Substitutions in a nanobody directed at a clostridial DUF2442 protein

The target was a DUF2442 domain-containing protein from Clostridium.

Target sequence: MVKEVIPKDDYILQLKLNTKEKILFDVKPYLNIGDFIILKDLKEFENFIADEGGVCWNCGVSLSWDTILK

Starting nanobody, numbered sequentially like the target: EVQLVESGGGLVEAGGSLRLSCVASGLTSSIKTMAWFRQVPGQEREFVSHIYWSSGSTYYADSVKGRFTISRDNAKNAMYLQMNELKPDDTAVYYCAAVEGRIIGVIEPEDVDFWGQGTQVTVSS

The two are predicted to dock like this:
Amino acid sequence: MVKEVIPKDDYILQLKLNTKEKILFDVKPYLNIGDFIILKDLKEFENFIADEGGVCWNCGVSLSWDTILK
Amino acid sequence: EVQLVESGGGLVEAGGSLRLSCVASGLTSSIKTMAWFRQVPGQEREFVSHIYWSSGSTYYADSVKGRFTISRDNAKNAMYLQMNELKPDDTAVYYCAAVEGRIIGVIEPEDVDFWGQGTQVTVSS
């Protein structure tokens, strides 16, 4: 279960799990898909919330934990 | 250096209201979440509420939901806790806290990167 999300350089999300494991997830492959292009702006990339379902950016795009942790 | 200074604590009768303030200095762009905790002597610090600093999105412990409201003023680097319908069980030292990441759900004390000094809230019957 993801407990903490930290945005890093180069469109990377660092995830910390309940087990204290750290996972790096690269968002760059999504930046050419639909409204995800908005996230190329780093202010938009860093403007998100995270919950039990995944990451939801303020601009309206989201990725589920099933997608991120696949 | 991040420093957090709480104020607004005091003595209030049950059913009353108080507004706590936390003024932060030295906040860096790495601070993503601010929170309130409280502690009764002899017990562990208890999560009260948090707010995502950029979006303003909030999360509350069940025990305070509907009675407490967290808010922030990014221009003043300040966070607030409006406490309504106070109960004797709300008596505690209230701490401001800052966290570098986005925390999902309840924040555990060991996840906190910076703490304030605390402000006493006492609710009399």

All structures and effects described here were computed, not measured, and may not reflect real binding.

The binder was first altered by Y52R, in CDR2. Its predicted grip on the target was greatly loosened. The tyrosine had packed against target I49 and hydrogen-bonded to the backbone of target A50. With arginine, the complex could not be modelled reliably, perhaps because a flexible, charged chain replaces a flat ring poorly. The starting design remained the baseline.

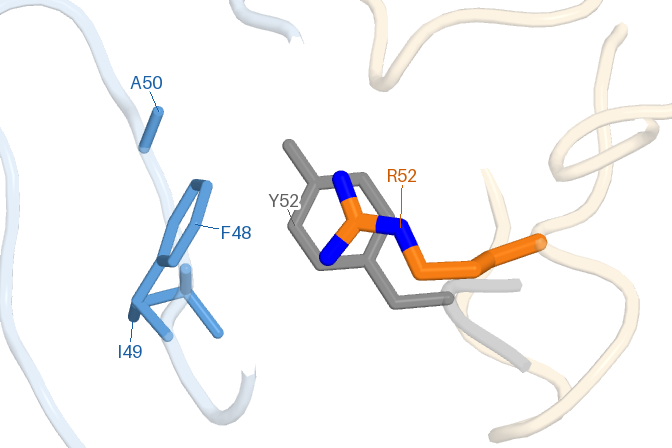
Y52R beside target F48, I49 and A50, with the old side chain gray, the new one orange and target residues blue. Only one of the repeated predictions is pictured each time, with dashes for its possible hydrogen bonds; the description keeps to bonds found in a majority of the models.

Relative to the baseline, a candidate combining S55L, S57T and V99T was predicted to bind worse. The two CDR2 serines had only grazed target I49, with S55 also brushing target N47, while V99 in CDR3 had lightly touched target E4. No dependable pose emerged, and these faint contacts did not explain the loss.

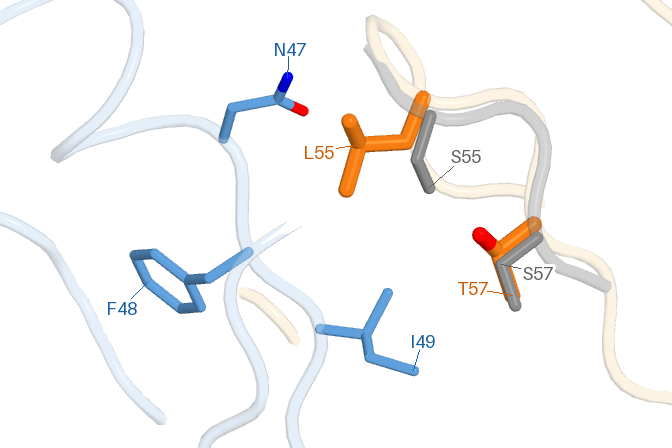
S55L and S57T beside target N47, F48 and I49.

Introduced into the baseline, Y52W produced a loss in predicted binding and left the pose uncertain. Tryptophan is aromatic, but it is bulkier than tyrosine and places its hydrogen-bond donor differently, so it may have been unable to serve both target I49 and A50.

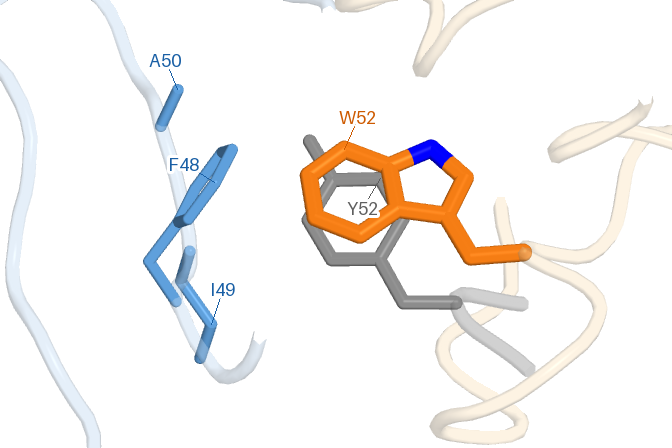
Y52W beside target F48, I49 and A50.

I104G, in CDR3, was assessed next, and the computed verdict was strongly detrimental. The isoleucine had nestled among target V2, K3, A50, D51 and W65, pairing its backbone with that of K3. The candidate found no settled position. Glycine presumably left this pocket empty and made the loop more flexible.

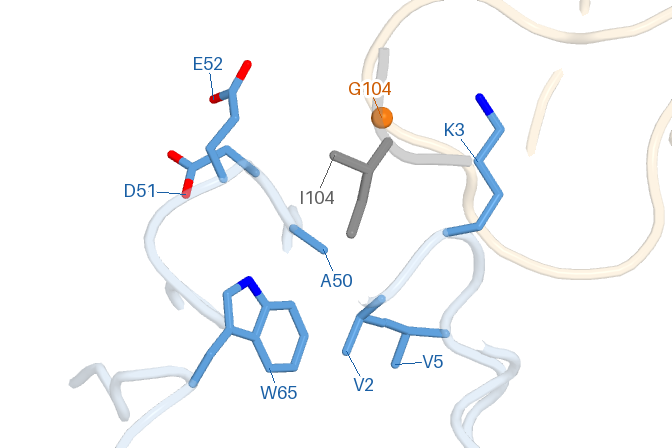
I104G laid onto the earlier design's pose, near target V2, K3, A50, D51 and W65.

The binder was then altered by I104Y, which sharply weakened its modelled grip. No reliable pose was obtained. A rigid, hydroxyl-bearing ring was probably too large for the space that isoleucine had filled between target K3 and A50.

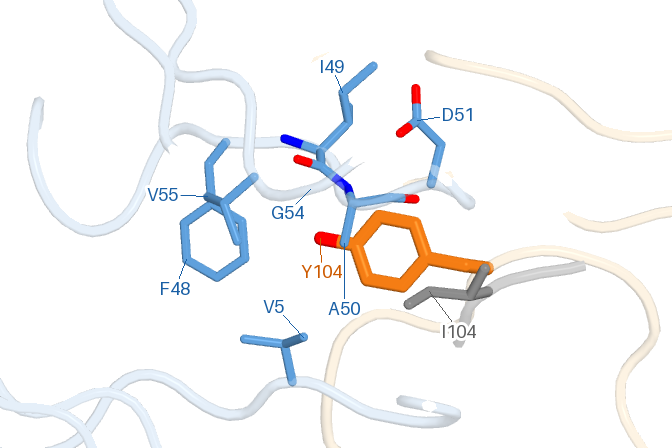
I104Y laid onto the earlier design's pose, near target V5, A50 and D51.

Compared with the baseline, Y52F, R102S and I104M together were expected to bind worse. Phenylalanine lacked the hydroxyl available to target A50, and methionine changed the shape offered to the pocket. Serine removed the long CDR3 side chain of R102, a residue that had packed on target V5 and F48 and hydrogen-bonded to the backbones of target V5, E46 and F48. The pose was uncertain, and no single substitution could be blamed.

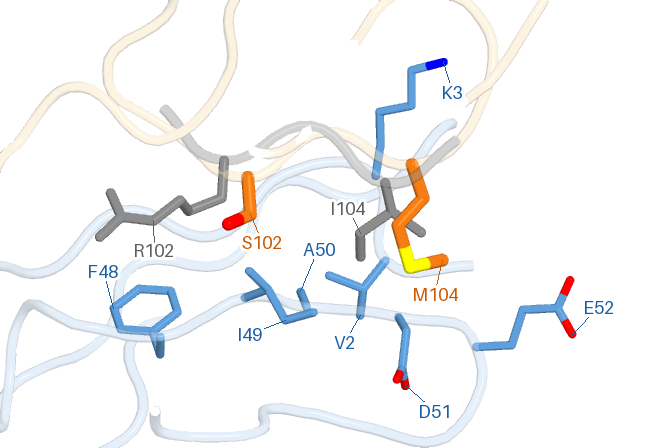
I104M and R102S beside target V2, K3, F48 and A50.

Placed in the baseline, I103R caused a large loss in predicted binding. This CDR3 isoleucine had rested against target E4. Arginine might have paired with that acid, but no trustworthy complex was found. The positive charge of neighboring target K3 may have opposed it.

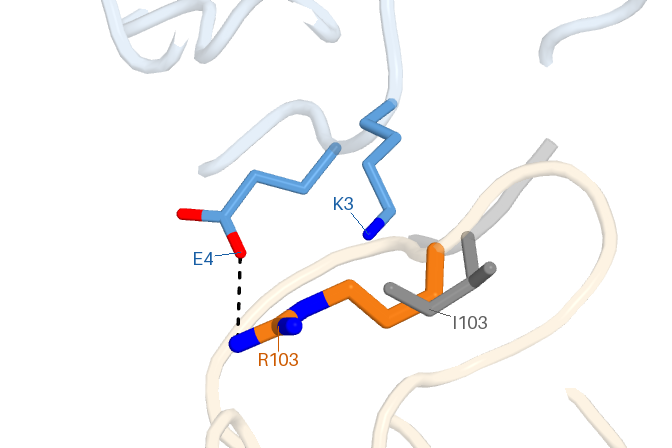
I103R beside target K3 and E4.

For I104H, the computed verdict was severely detrimental, again without a clear pose. A flat, polar imidazole probably matched the surface around target V2 and W65 less well than a branched hydrocarbon. The baseline was still the starting design.

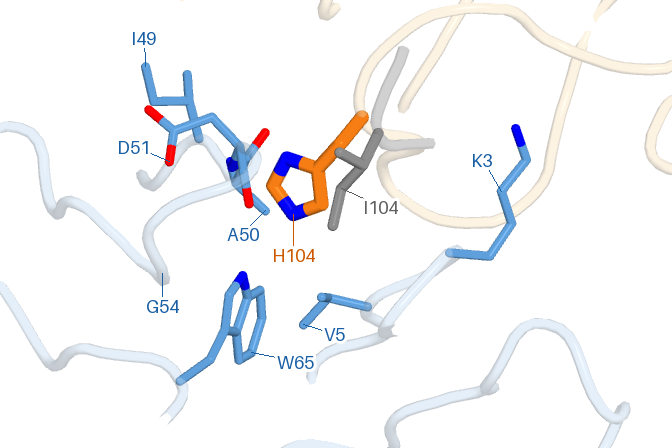
I104H laid onto the earlier design's pose, near target K3, A50, D51 and W65.

The binder's CDR3 was altered by E100T, R102Y and I103P. Its predicted grip was tightened, and this candidate became the baseline. Y102 kept the backbone pairing with target V5, the hydrogen bond to the target E46 backbone and the packing on target F48. It gave up the hydrogen bond to F48 and packed on target P7 instead of V5. Position 100 exchanged a light touch on target E4 for one on target I6, and P103 only skimmed target K3 and E4. Elsewhere, binder S54 gained a hydrogen bond to target N47, and binder D111 a salt bridge to target K20.

Aromatic rings pack well against proline, threonine removed a negative charge near an acid, and P103 may have stiffened the loop. Any of these could have contributed, since none was tested alone.

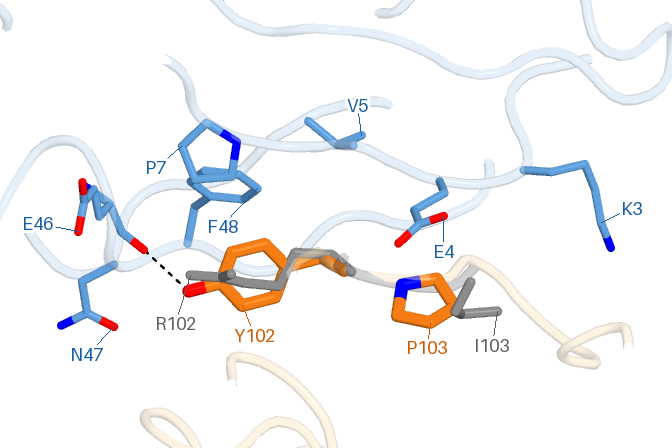
R102Y and I103P beside target K3, E4, V5, P7, E46 and F48.

Relative to this new baseline, Y52W, V99I and I104Y together were predicted to bind far worse, and no convincing pose was found. V99 had made little contact with the target. The other two substitutions, which enlarged the residues against target I49 and in the pocket, had each been unfavorable alone and plausibly remained so.

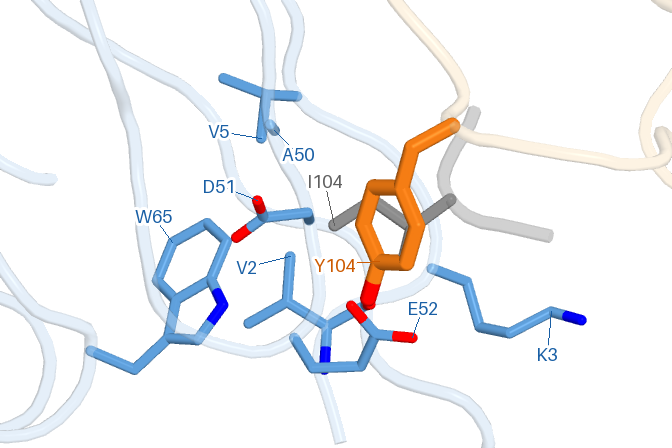
I104Y beside target V2, K3, A50, D51 and W65.

Introduced into the baseline, Y52I, Y102E and I104L produced a steep loss in modelled binding and an unresolved pose. The rings that had met target I49, P7 and F48 were gone, an acid was placed near target E46, and the branch in the pocket residue was moved. These effects could not be separated.

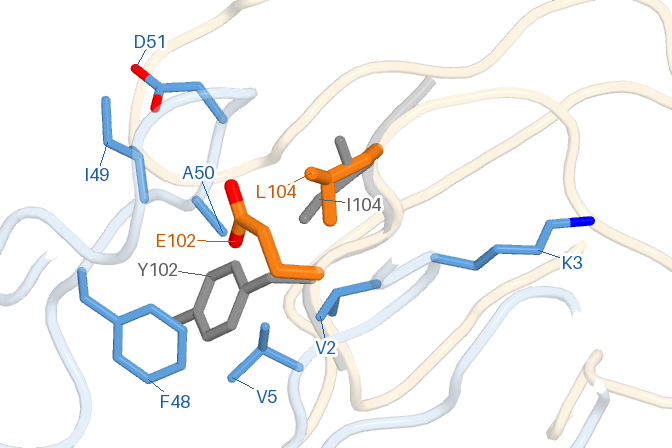
I104L and Y102E beside target V2, K3, V5, F48 and A50.

S54M, in CDR2, was evaluated, and the computed verdict was beneficial. Serine had hydrogen-bonded to target N47, whereas methionine packed against it. An exposed hydrogen bond competes with water, so covering more surface may have been worth more. The substitution joined the baseline.

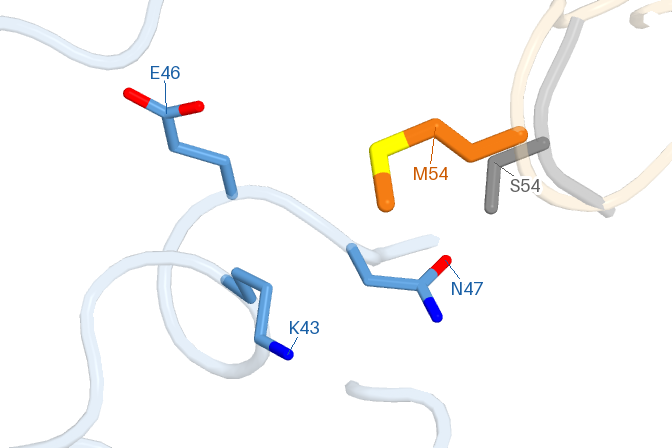
S54M beside target K43, E46 and N47.

The binder was altered by S57R, which strengthened its predicted grip and was carried forward. By this stage the serine packed on target I49. Arginine kept that contact and reached target D51 to form a salt bridge, while binder K32, in CDR1, gained packing on target E46. A long, basic side chain appeared to suit this hydrophobic spot bordered by an acid.

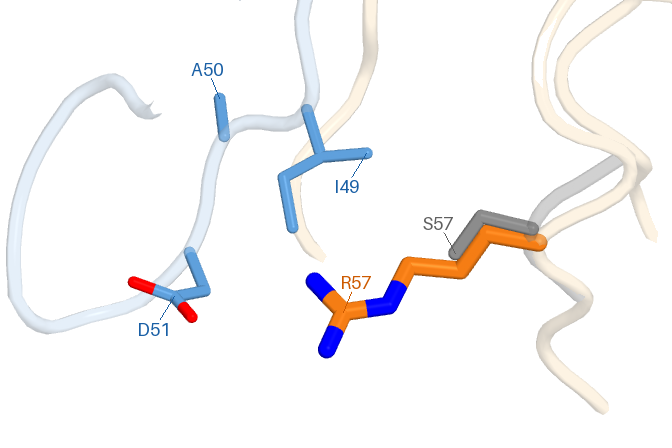
S57R beside target I49, A50 and D51.

Against the baseline, I104V was expected to bind much worse. Valine preserved the backbone pairing with target K3 and the packing on target K3, A50 and D51, but no longer reached target V2. Binder K32 also lost its packing on target E46. Being one carbon shorter, valine probably filled the pocket less completely.

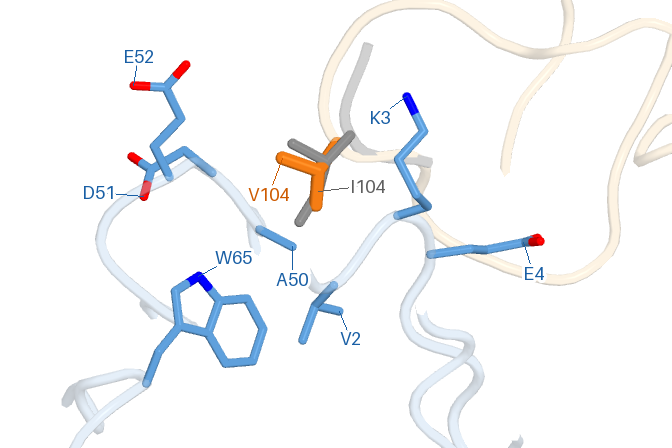
I104V beside target V2, K3, A50, D51 and W65.

Made together in the baseline, T33N, M54S and I104V brought a large loss in predicted binding. Position 33, in CDR1, had no stable target contact before or after, and the restored S54 merely brushed target N47. Binder K32 lost its packing and salt bridge with target E46, although binder Y102 gained packing on target V5. Here V104 did reach target V2, and W65 as well, so the missing V2 contact was not a general explanation for valine's poor showing. Snugness of fit may have mattered more than which neighbors were touched.

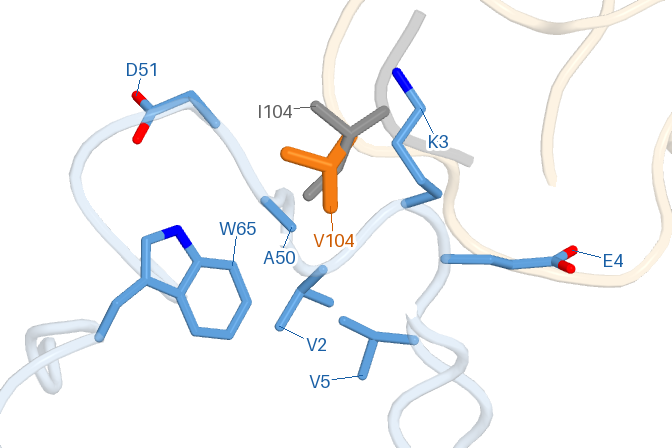
I104V beside target V2, K3, V5, A50, D51 and W65.

On assessment of Y52H, the computed verdict was strongly detrimental. Histidine made only glancing contact with target I49 and lost the hydrogen bond to target A50. Its smaller ring apparently lacked the reach of tyrosine.

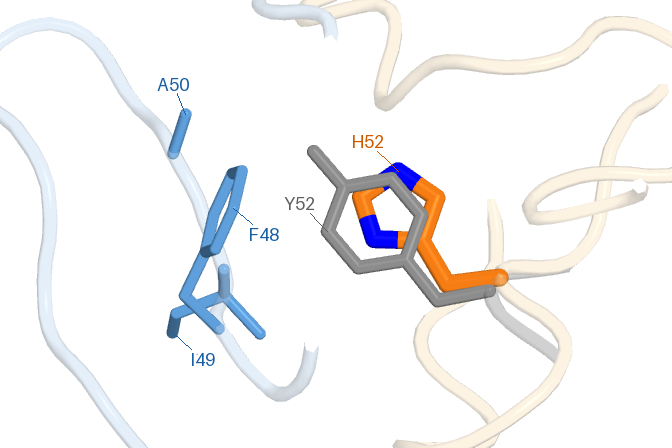
Y52H beside target F48, I49 and A50.

The binder was altered by R57K. Its predicted grip stayed about the same, and the baseline kept arginine. Lysine still packed on target I49 but formed no salt bridge with target D51. That bridge therefore seemed dispensable, and the length or positive charge shared by both residues may have been what counted.

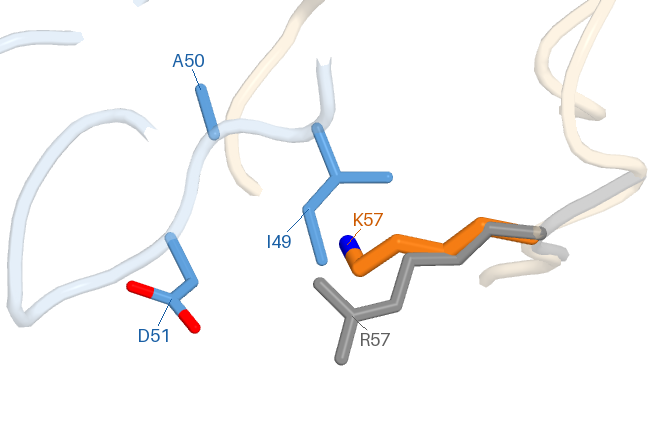
R57K beside target I49, A50 and D51.

Relative to the baseline, E110D in CDR3 was predicted to bind about equally well, and it was not adopted. Glutamate had formed a salt bridge with target K20, whereas the shorter aspartate made no persistent contact. This ion pair, probably exposed to solvent, seemed to add little.

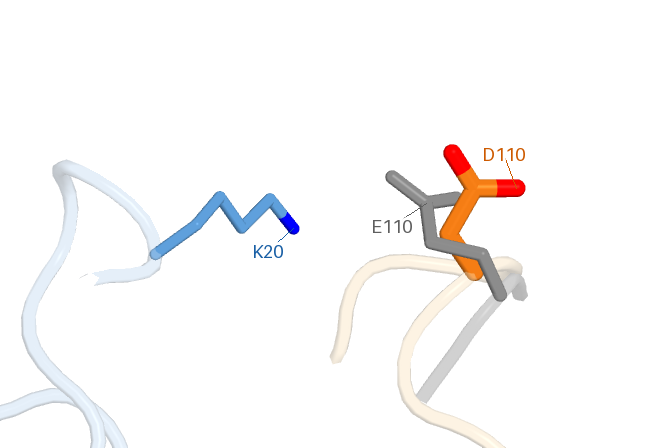
E110D beside target K20.

The best design carried S54M, S57R, E100T, R102Y and I103P. It was predicted to bind far better than the starting nanobody, with a confidently modelled interface.

Final sequence: EVQLVESGGGLVEAGGSLRLSCVASGLTSSIKTMAWFRQVPGQEREFVSHIYWMSGRTYYADSVKGRFTISRDNAKNAMYLQMNELKPDDTAVYYCAAVTGYPIGVIEPEDVDFWGQGTQVTVSS

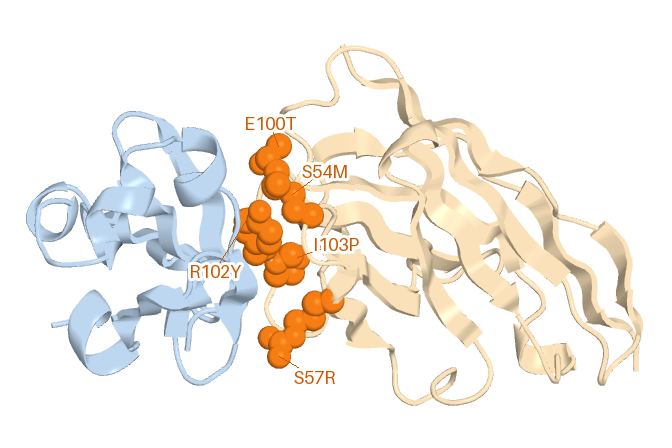
The final complex, with the target pale blue, the binder pale orange and side chains that differ from the start shown as orange spheres.

The predictions favored a binder whose CDR3 backbone paired with target K3 and V5, with isoleucine at position 104 filling the pocket formed by target V2, K3, A50 and D51. They also favored tyrosine at position 52, lying on target I49 and hydrogen-bonding to the A50 backbone. Every candidate that changed either position fared worse, which argued against smaller, bulkier or more polar replacements.

Around these anchors, the predictions favored binder Y102 against target P7 and F48, in combination with T100 and P103, and disfavored arginine at 103. Methionine suited position 54 against target N47, and arginine or lysine suited position 57 over target I49. Binder K32 met target P7 and E46, and binder D111 ended paired with target K16, although neither was varied. The salt bridges to target D51 and K20 could each be lost at little computed cost, so close side-chain fit appeared to matter more than these ion pairs.